# Reshaping a nanobody against the SKAP1 PH domain

The nanobody covers a stretch of beta sheet and neighbouring loops on the PH domain of human Src kinase-associated phosphoprotein 1 (SKAP1), a surface of aromatic and aliphatic side chains flanked by charged ones. All structures and binding effects described here are computed, not measured.

Target sequence: NVIKQGYLEKKSKDHSFFGSEWQKRWCVVSRGLFYYYANEKSKQPKGTFLIKGYGVRMAPHLRRDSKKESCFELTSQDRRSYEFTATSPAEARDWVDQISFLLK

Starting nanobody: QWQLVESGGGLVQAGGSLRLSCTASGFTISGELSAWYRQTAGNEREWVAFIFNEDNLEYAKSVKGRFTISRDNAKNTVYLQMNSLKPEDTAVYYCATIKPSPSGGVTEHWGQGTPVTVSS

Co-folded model of the target and the binder:
Amino acid sequence: NVIKQGYLEKKSKDHSFFGSEWQKRWCVVSRGLFYYYANEKSKQPKGTFLIKGYGVRMAPHLRRDSKKESCFELTSQDRRSYEFTATSPAEARDWVDQISFLLK
Amino acid sequence: QWQLVESGGGLVQAGGSLRLSCTASGFTISGELSAWYRQTAGNEREWVAFIFNEDNLEYAKSVKGRFTISRDNAKNTVYLQMNSLKPEDTAVYYCATIKPSPSGGVTEHWGQGTPVTVSS
Repeated sequence: NVIKQGYLEKKSKDHSFFGSEWQKRWCVVSRGLFYYYANEKSKQPKGTFLIKGYGVRMAPHLRRDSKKESCFELTSQDRRSYEFTATSPAEARDWVDQISFLLK
Repeated sequence: QWQLVESGGGLVQAGGSLRLSCTASGFTISGELSAWYRQTAGNEREWVAFIFNEDNLEYAKSVKGRFTISRDNAKNTVYLQMNSLKPEDTAVYYCATIKPSPSGGVTEHWGQGTPVTVSS
């Protein structure tokens, strides 16, 4: 079952010393998986991870510009973090709420 | 026609090790998500581990540190190395491949399962 899908900016694993390398990704949450593609027509994901074991929250600290209120993140004690900017604050809240529901 | 065939299950004493194999035919597993699940009678299948690539793999908390998932693309095979086995690891182990689509659908292919029994 698809819970939510859409374009997000995803922060790259490696970033320049000037900060963010945000890359547009088609993102999908389904069956406990978060997966992301270069675009919605891509045949294979660029990456995937299980959401179990993560916390999800709004993350305005990730940016210093007008998009800060559209940021959210998934964090874990012992796994890498994933950082996203949605198309709006409301869309970010919706991603957070829906992923939070799956994590309960 | 595709197939996923698990092998390597069996009976082993607690503390022992087994290596499960899952060989695909009819499709290539590189670039797809591969996973191991396990199931005891009367329960839902429980996720054990997945691998997408060397930098993108995960384990269930109950097996982390004891089990290792790996993939040999040349042999079109996914492995689960199970060390320090406990009676609680007794289950039928299933290999699965998961092909997500950008429209949000997921195509799952499952093997027949290989039984593992860990005696005390």

Numbering runs sequentially along each chain, without an antibody scheme. Each trial modifies the current lead, the best design so far, and is compared with it.

## Trial 1: F50G and P100V

What happens when the binder loses F50, which rests on target F49 and L50, and valine replaces P100 against target Y35? Computed binding goes down. V100 keeps proline's contacts, but G50 makes no lasting ones. Lost packing is the likely cost, though the changes are not tested separately.

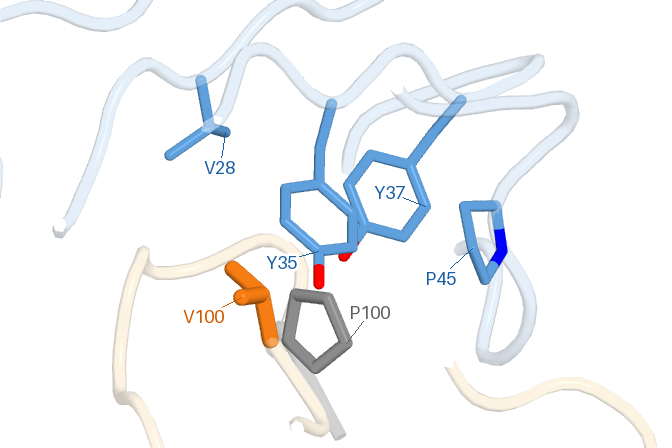
P100V, with the old side chain gray, the new one orange, and target V28, Y35, Y37 and P45 blue. The close-ups each come from a single predicted structure, whose polar contacts are dashed; the text counts only contacts that most of the models share.

## Trial 2: G104V

Binder G104, in CDR3, grazes target V2, Q5, V28, S30 and Y35. How does valine fare there? It ranks far worse, and no reliable binding arrangement emerges. This lone change suggests that the loop needs glycine's small size or backbone freedom.

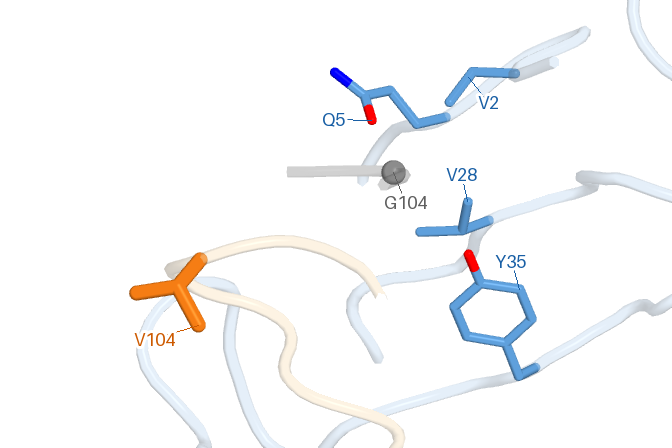
G104V laid onto the earlier pose, near target V2, Q5, V28 and Y35.

## Trial 3: F50L, F52Q, E58D and G104L

In CDR2, F50 touches target F49 and L50, F52 covers target P45, G47 and T48, and E58 pairs with target R79. What if all three shrink while G104 becomes leucine? Predicted affinity is far lower, with no dependable model of the complex. Losing G104 could suffice, as in trial 2.

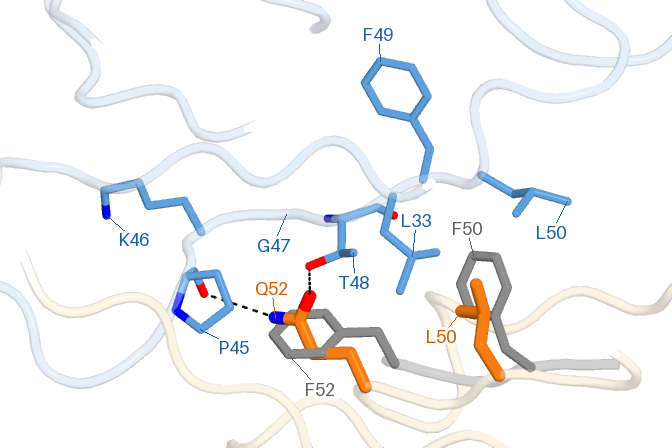
F52Q and F50L beside target P45, G47, T48, F49 and L50.

## Trial 4: F52L, L57K, P100F and V106L

Binder F52 lies over the target's P45 patch, P100 on target Y35 and V106 on target R31, while L57 has no regular partner. What does replacing them do? The variant comes out behind in the prediction. Its placement is uncertain, so contacts cannot explain why.

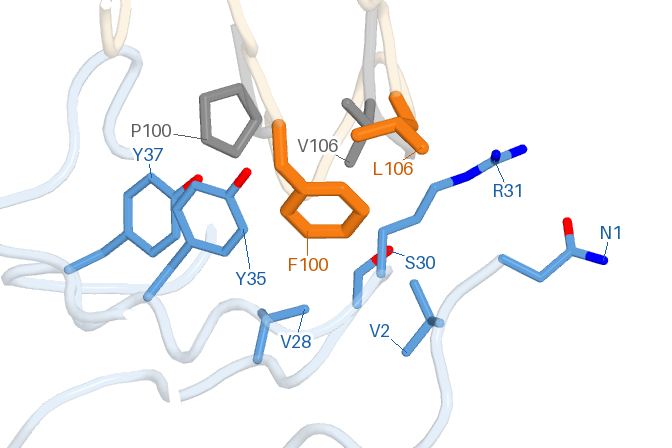
P100F and V106L with target R31, Y35 and Y37.

## Trial 5: F50L, I98V, P102I and G105R

Binder F50 meets target F49 and L50, I98 meets target L33, P102 meets target W26, Y37 and E40, and G105 brushes target V2 and Y35. How do these four changes compare? Computed binding is about the same, and the starting design remains the current lead. The leucine keeps target L50 but loses F49, V98 still reaches target L33, and I102 adds packing on target W26. These changes may be individually mild or may offset one another.

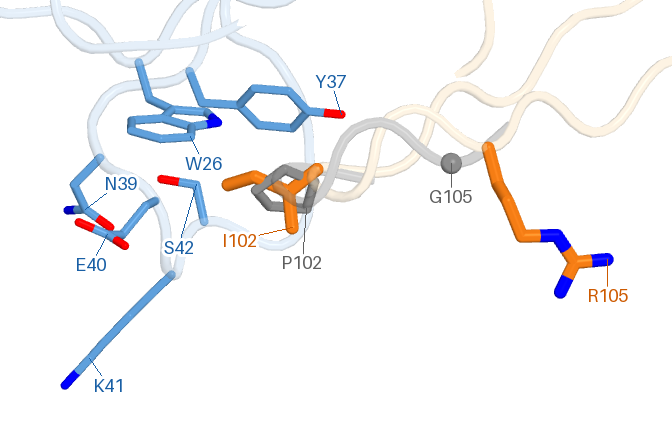
P102I and G105R with target W26, Y37 and E40.

## Trial 6: P100L and V106N

Binder P100 sits on target Y35 and forms a backbone hydrogen bond to target Y37, while V106 leans on target R31. What do leucine and asparagine bring? This variant is predicted to bind more tightly and becomes the current lead.

L100 keeps proline's contacts and extends to target P45 and T48. N106 trades the packing on target R31 for a hydrogen bond to target Y35. A tyrosine offers both a ring to pack against and a polar hydroxyl, so this pairing plausibly suits it, although neither change can take sole credit.

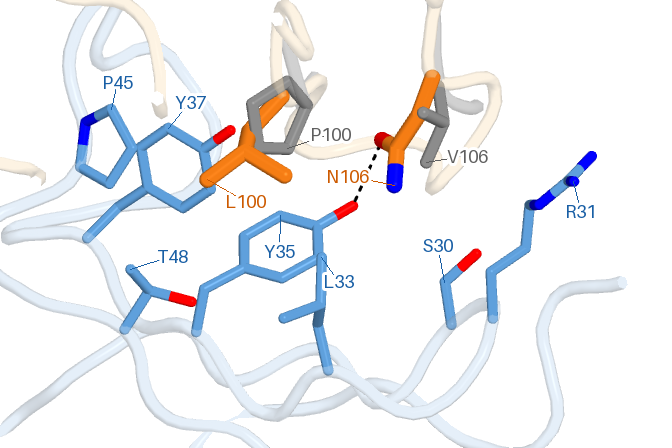
P100L and V106N with target R31, Y35, Y37, P45 and T48.

## Trial 7: S101I and P102E

Backbone hydrogen bonds link binder S101 to target Y35 and Y37, and P102 to target W26. What follows from isoleucine and glutamate here? The design ranks worse. The binder shifts, and both positions now form backbone bonds with target R31. New contacts appear with target K13, Y36 and R79, but binder W47 and F50 leave target L50. The new arrangement apparently fails to repay what is lost.

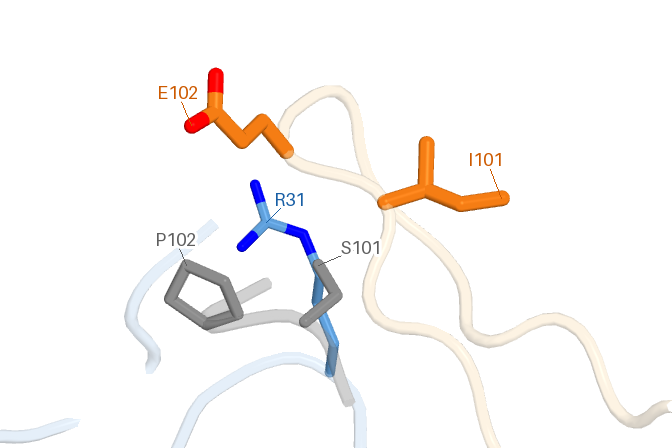
P102E and S101I near target R31, with the old binder laid onto the new pose.

## Trial 8: F52L

Binder F52 covers target P45, G47 and T48. What does leucine do on its own? Predicted affinity is higher, and F52L is carried forward. Leucine touches the same residues, so the ring is dispensable. Elsewhere, N106 gains packing on target Y35, L100 leaves target T48, and binder K64 loses a hydrogen bond to the backbone of target D78. A smaller hydrophobic group may settle more easily here, but the contacts do not clearly explain the gain.

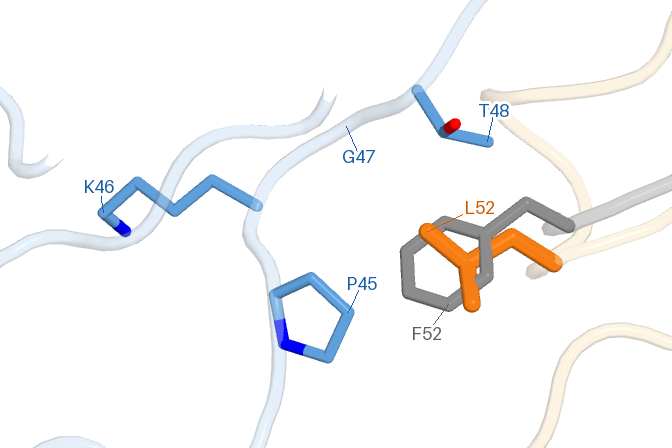
F52L against target P45, K46, G47 and T48.

## Trial 9: F50M and G104R

In the current lead, F50 spans target T48, F49 and L50, and G104 has a backbone hydrogen bond to target S30. How do methionine and arginine perform? Computed binding drops sharply, and the binder cannot be placed with confidence. Replacing G104 is again the likelier cause, though F50M may contribute.

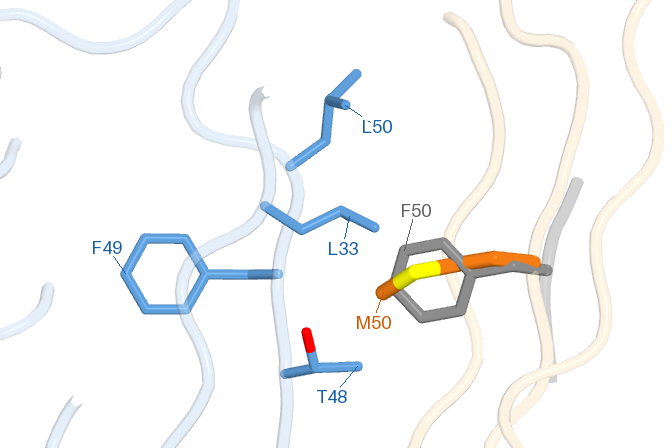
F50M with target L33, T48, F49 and L50.

## Trial 10: E32L, E58M, S101R and G105Y

Binder E58 forms a salt bridge with target R79, S101 has backbone bonds to target Y35 and Y37, G105 skims target V2, and E32 has no stable contact. What comes of changing them together? The variant comes out ahead in the prediction, and all four changes enter the current lead.

M58 lies against target F49 and R79, and Y105 reaches target I3. R101 preserves the backbone bonds, L32 still lacks a partner, and N106 loses its packing on target Y35. Added hydrophobic contact may outweigh the salt bridge, since charged groups pay a price for shedding water, but no change is isolated.

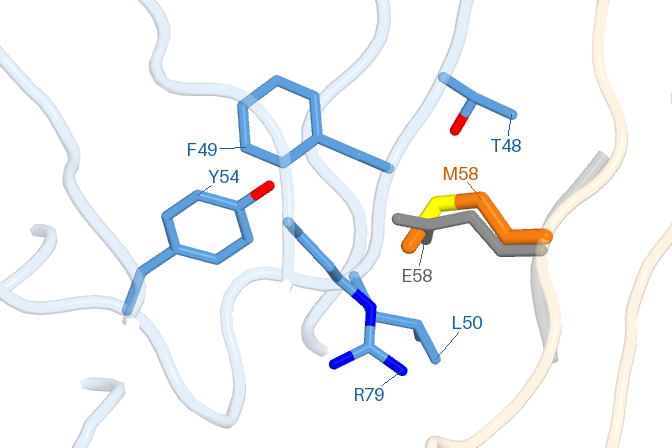
E58M with target F49, L50, Y54 and R79.

## Trial 11: L100K, S103G, G104Y and N106T

Binder L100 rests on target Y35 and P45, S103 grazes target I3 and Q5, and G104 and N106 bond to target S30 and Y35 respectively. How does this rewritten CDR3 rank? Far worse, with no trustworthy pose. Placing a charge on a hydrophobic patch and losing G104 are both plausible causes.

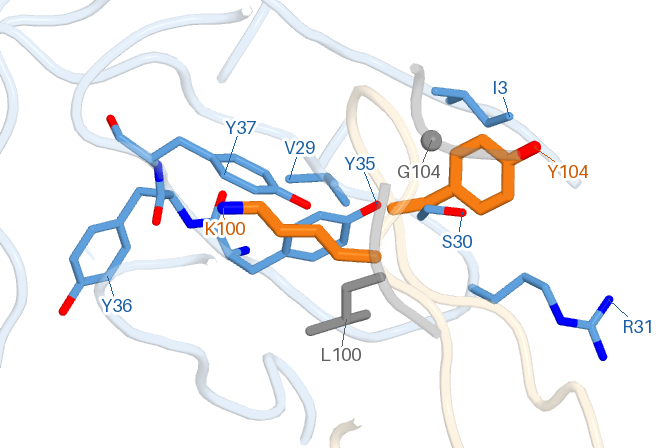
L100K and G104Y laid onto the earlier pose, near target I3, S30, Y35 and Y37.

## Trial 12: M58E, K99R, L100P and Y105S

Binder M58 touches target F49 and R79, L100 touches target Y35 and P45, and Y105 touches target I3, while K99 has no consistent partner. What if the first two revert, alongside Y105S and K99R? Predicted affinity is much lower.

The salt bridge to target R79 returns, but S105 does not reach target I3. Backbone bonds from position 100 to target Y37 and from R101 to target Y35 disappear, as does some packing on target L33 and L50. The interface seems to loosen well beyond the changed residues.

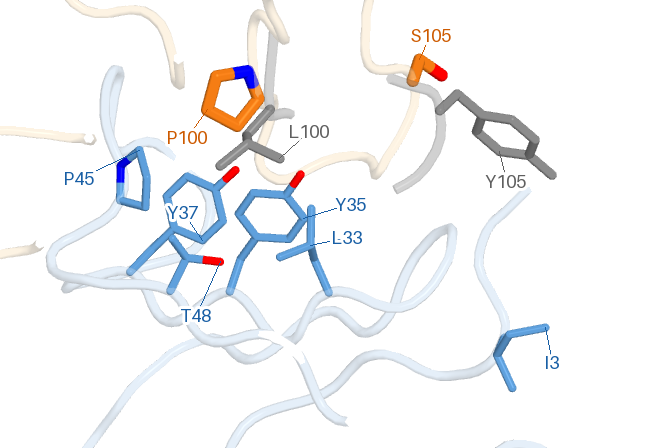
L100P and Y105S with target I3, Y35, Y37 and P45.

## Trial 13: R101M and G104Y

Backbone bonds join binder R101 to target Y35 and Y37, and G104 to target S30. What is the effect of methionine and tyrosine? The variant is predicted to bind far more weakly. M101 keeps its bonds, but Y104 engages target Q5 instead of S30, and Y105 loses target I3. A bulky residue at 104 can thus find contacts, probably at the expense of the loop's fit.

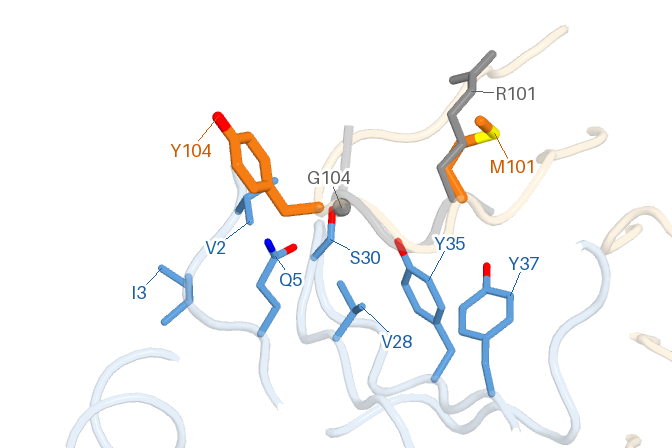
G104Y and R101M with target I3, Q5, S30, Y35 and Y37.

## Trial 14: N56Y and S103Q

Binder N56 lies against target G47, and S103 only brushes target I3 and Q5. What happens when both grow? Computed binding falls steeply, leaving no convincing pose. Tyrosine may crowd the target backbone around G47, but S103Q could also be responsible.

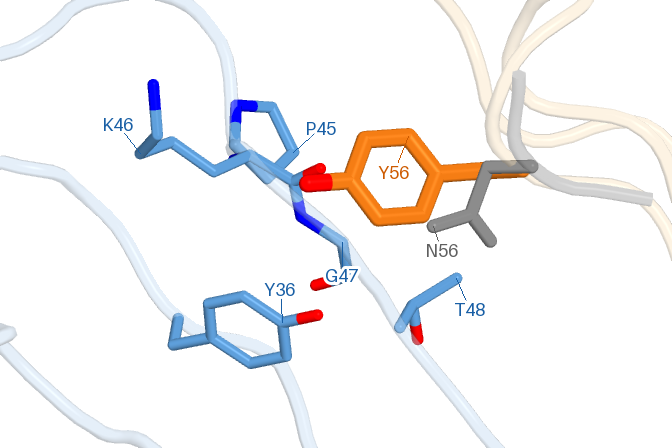
N56Y laid onto the earlier pose, near target K46, G47 and T48.

## Trial 15: L100N, P102D, S103T and E108Q

Binder L100 covers target Y35 and P45, P102 meets target Y37 and E40, S103 makes only glancing contact, and E108 pairs with target R31. How does this polar set fare? It finishes far behind in the prediction, with its position unresolved. Possible costs include lost packing, repulsion between D102 and target E40, and removal of the salt bridge.

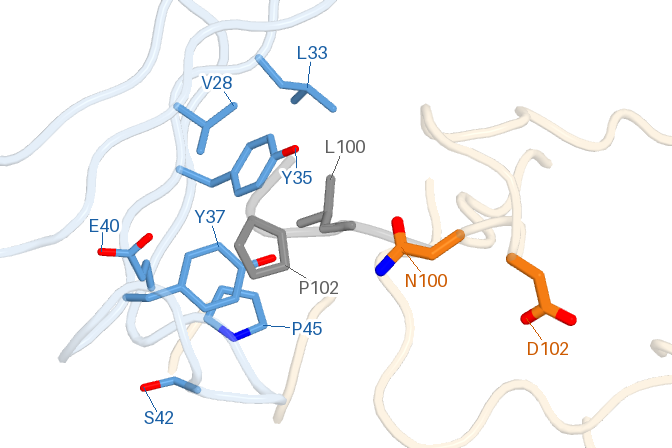
L100N and P102D laid onto the earlier pose, near target Y35, Y37, E40 and P45.

## Trial 16: L52Y, N56F, L100F and E108W

Binder L52 and N56 share target G47, L100 contacts target Y35 and P45, and E108 balances the charge of target R31. What if all become aromatic? The result ranks far worse and yields no reliable complex. The rings may be too bulky together, and tryptophan cannot form the salt bridge.

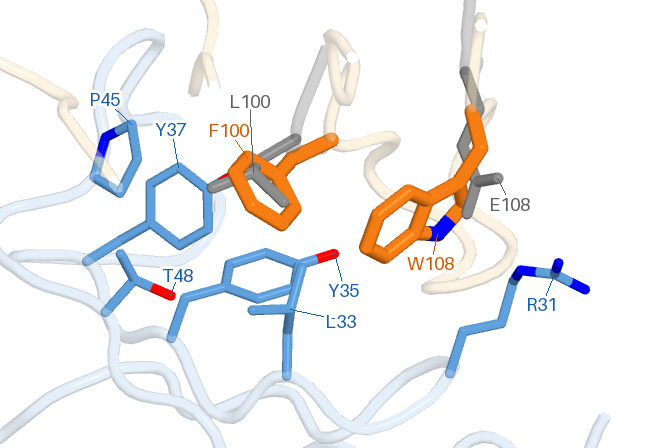
L100F and E108W laid onto the earlier pose, near target R31, L33, Y35 and P45.

## Trial 17: G31E, L33K, L100I and R101N

In CDR1, G31 grazes target Q44, and the binder's L33 sits on the target's L33 and T48. Binder L100 and R101 engage target Y35 and Y37. Where do these four changes take the design? Its predicted affinity is far lower and its pose uncertain. Burying lysine at binder position 33 is a reasonable suspect, though it is not tested alone.

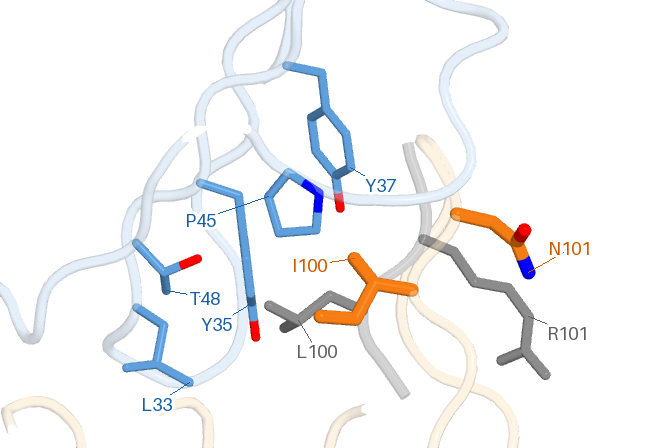
L100I and R101N with target Y35, Y37, P45 and T48.

## Trial 18: N56W, Y59D, P102L and G104L

Binder N56 touches target G47, P102 and G104 have backbone bonds to target W26 and S30 respectively, and Y59 has no lasting contact. What does this combination do? Computed binding goes down a long way, with no well-defined arrangement. Bulk at 104 probably hurts again, and tryptophan at 56 may add crowding.

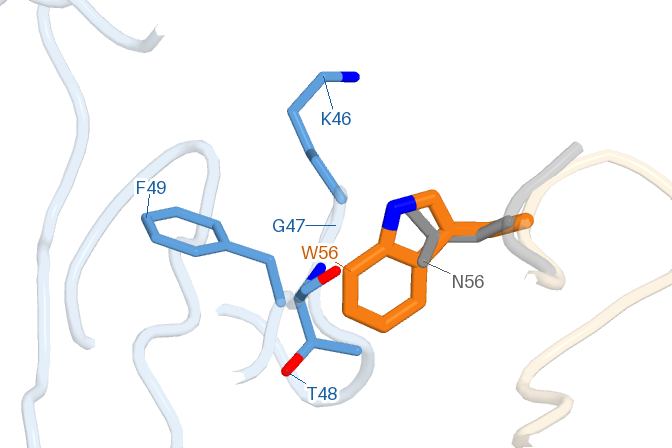
N56W laid onto the earlier pose, near target K46, G47, T48 and F49.

## The design with E32L, F52L, E58M, P100L, S101R, G105Y and V106N

The best design overall comes from trial 10 and includes the changes from trials 6 and 8. It ranks far better than the start, and its interface is predicted with confidence.

Final sequence: QWQLVESGGGLVQAGGSLRLSCTASGFTISGLLSAWYRQTAGNEREWVAFILNEDNLMYAKSVKGRFTISRDNAKNTVYLQMNSLKPEDTAVYYCATIKLRPSGYNTEHWGQGTPVTVSS

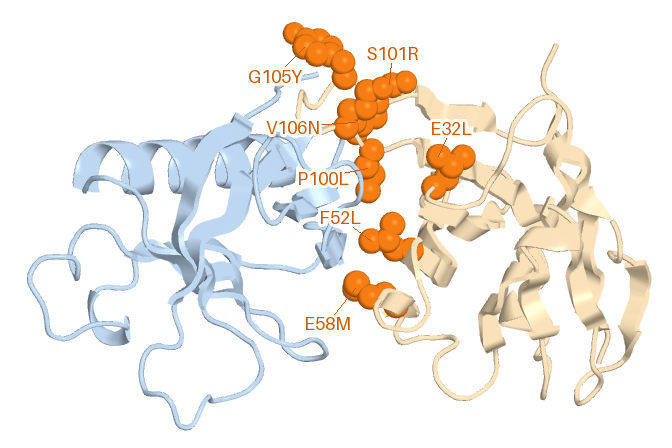
The whole final complex, with the target pale blue, the binder pale orange and the side chains that differ from the start as orange spheres.

## What this target wants from a binder

The predictions favor a CDR3 held by backbone hydrogen bonds to target W26, S30, Y35 and Y37. Glycine at binder position 104 is the clearest preference, since every variant replacing it ranks far worse. Leucine at 100 and asparagine at 106 are favored as a pair around target Y35. The best model also keeps P102 against target Y37 and E40, and E108 paired with target R31.

Along the target stretch from P45 to L50, the predictions favor hydrophobic cover from binder L33, W47, F50 and L52, with leucine preferred to phenylalanine at 52. Methionine at 58 and tyrosine at 105 extend the packing to target F49 and I3, though their support comes from grouped changes.

Above all, the predictions argue against a side chain at 104. Less certainly, they discourage aromatic bulk at 56, removal of the side chain at 50, charged or polar residues at 33 and 100, acidic residues at 102, and loss of the negative charge at 108.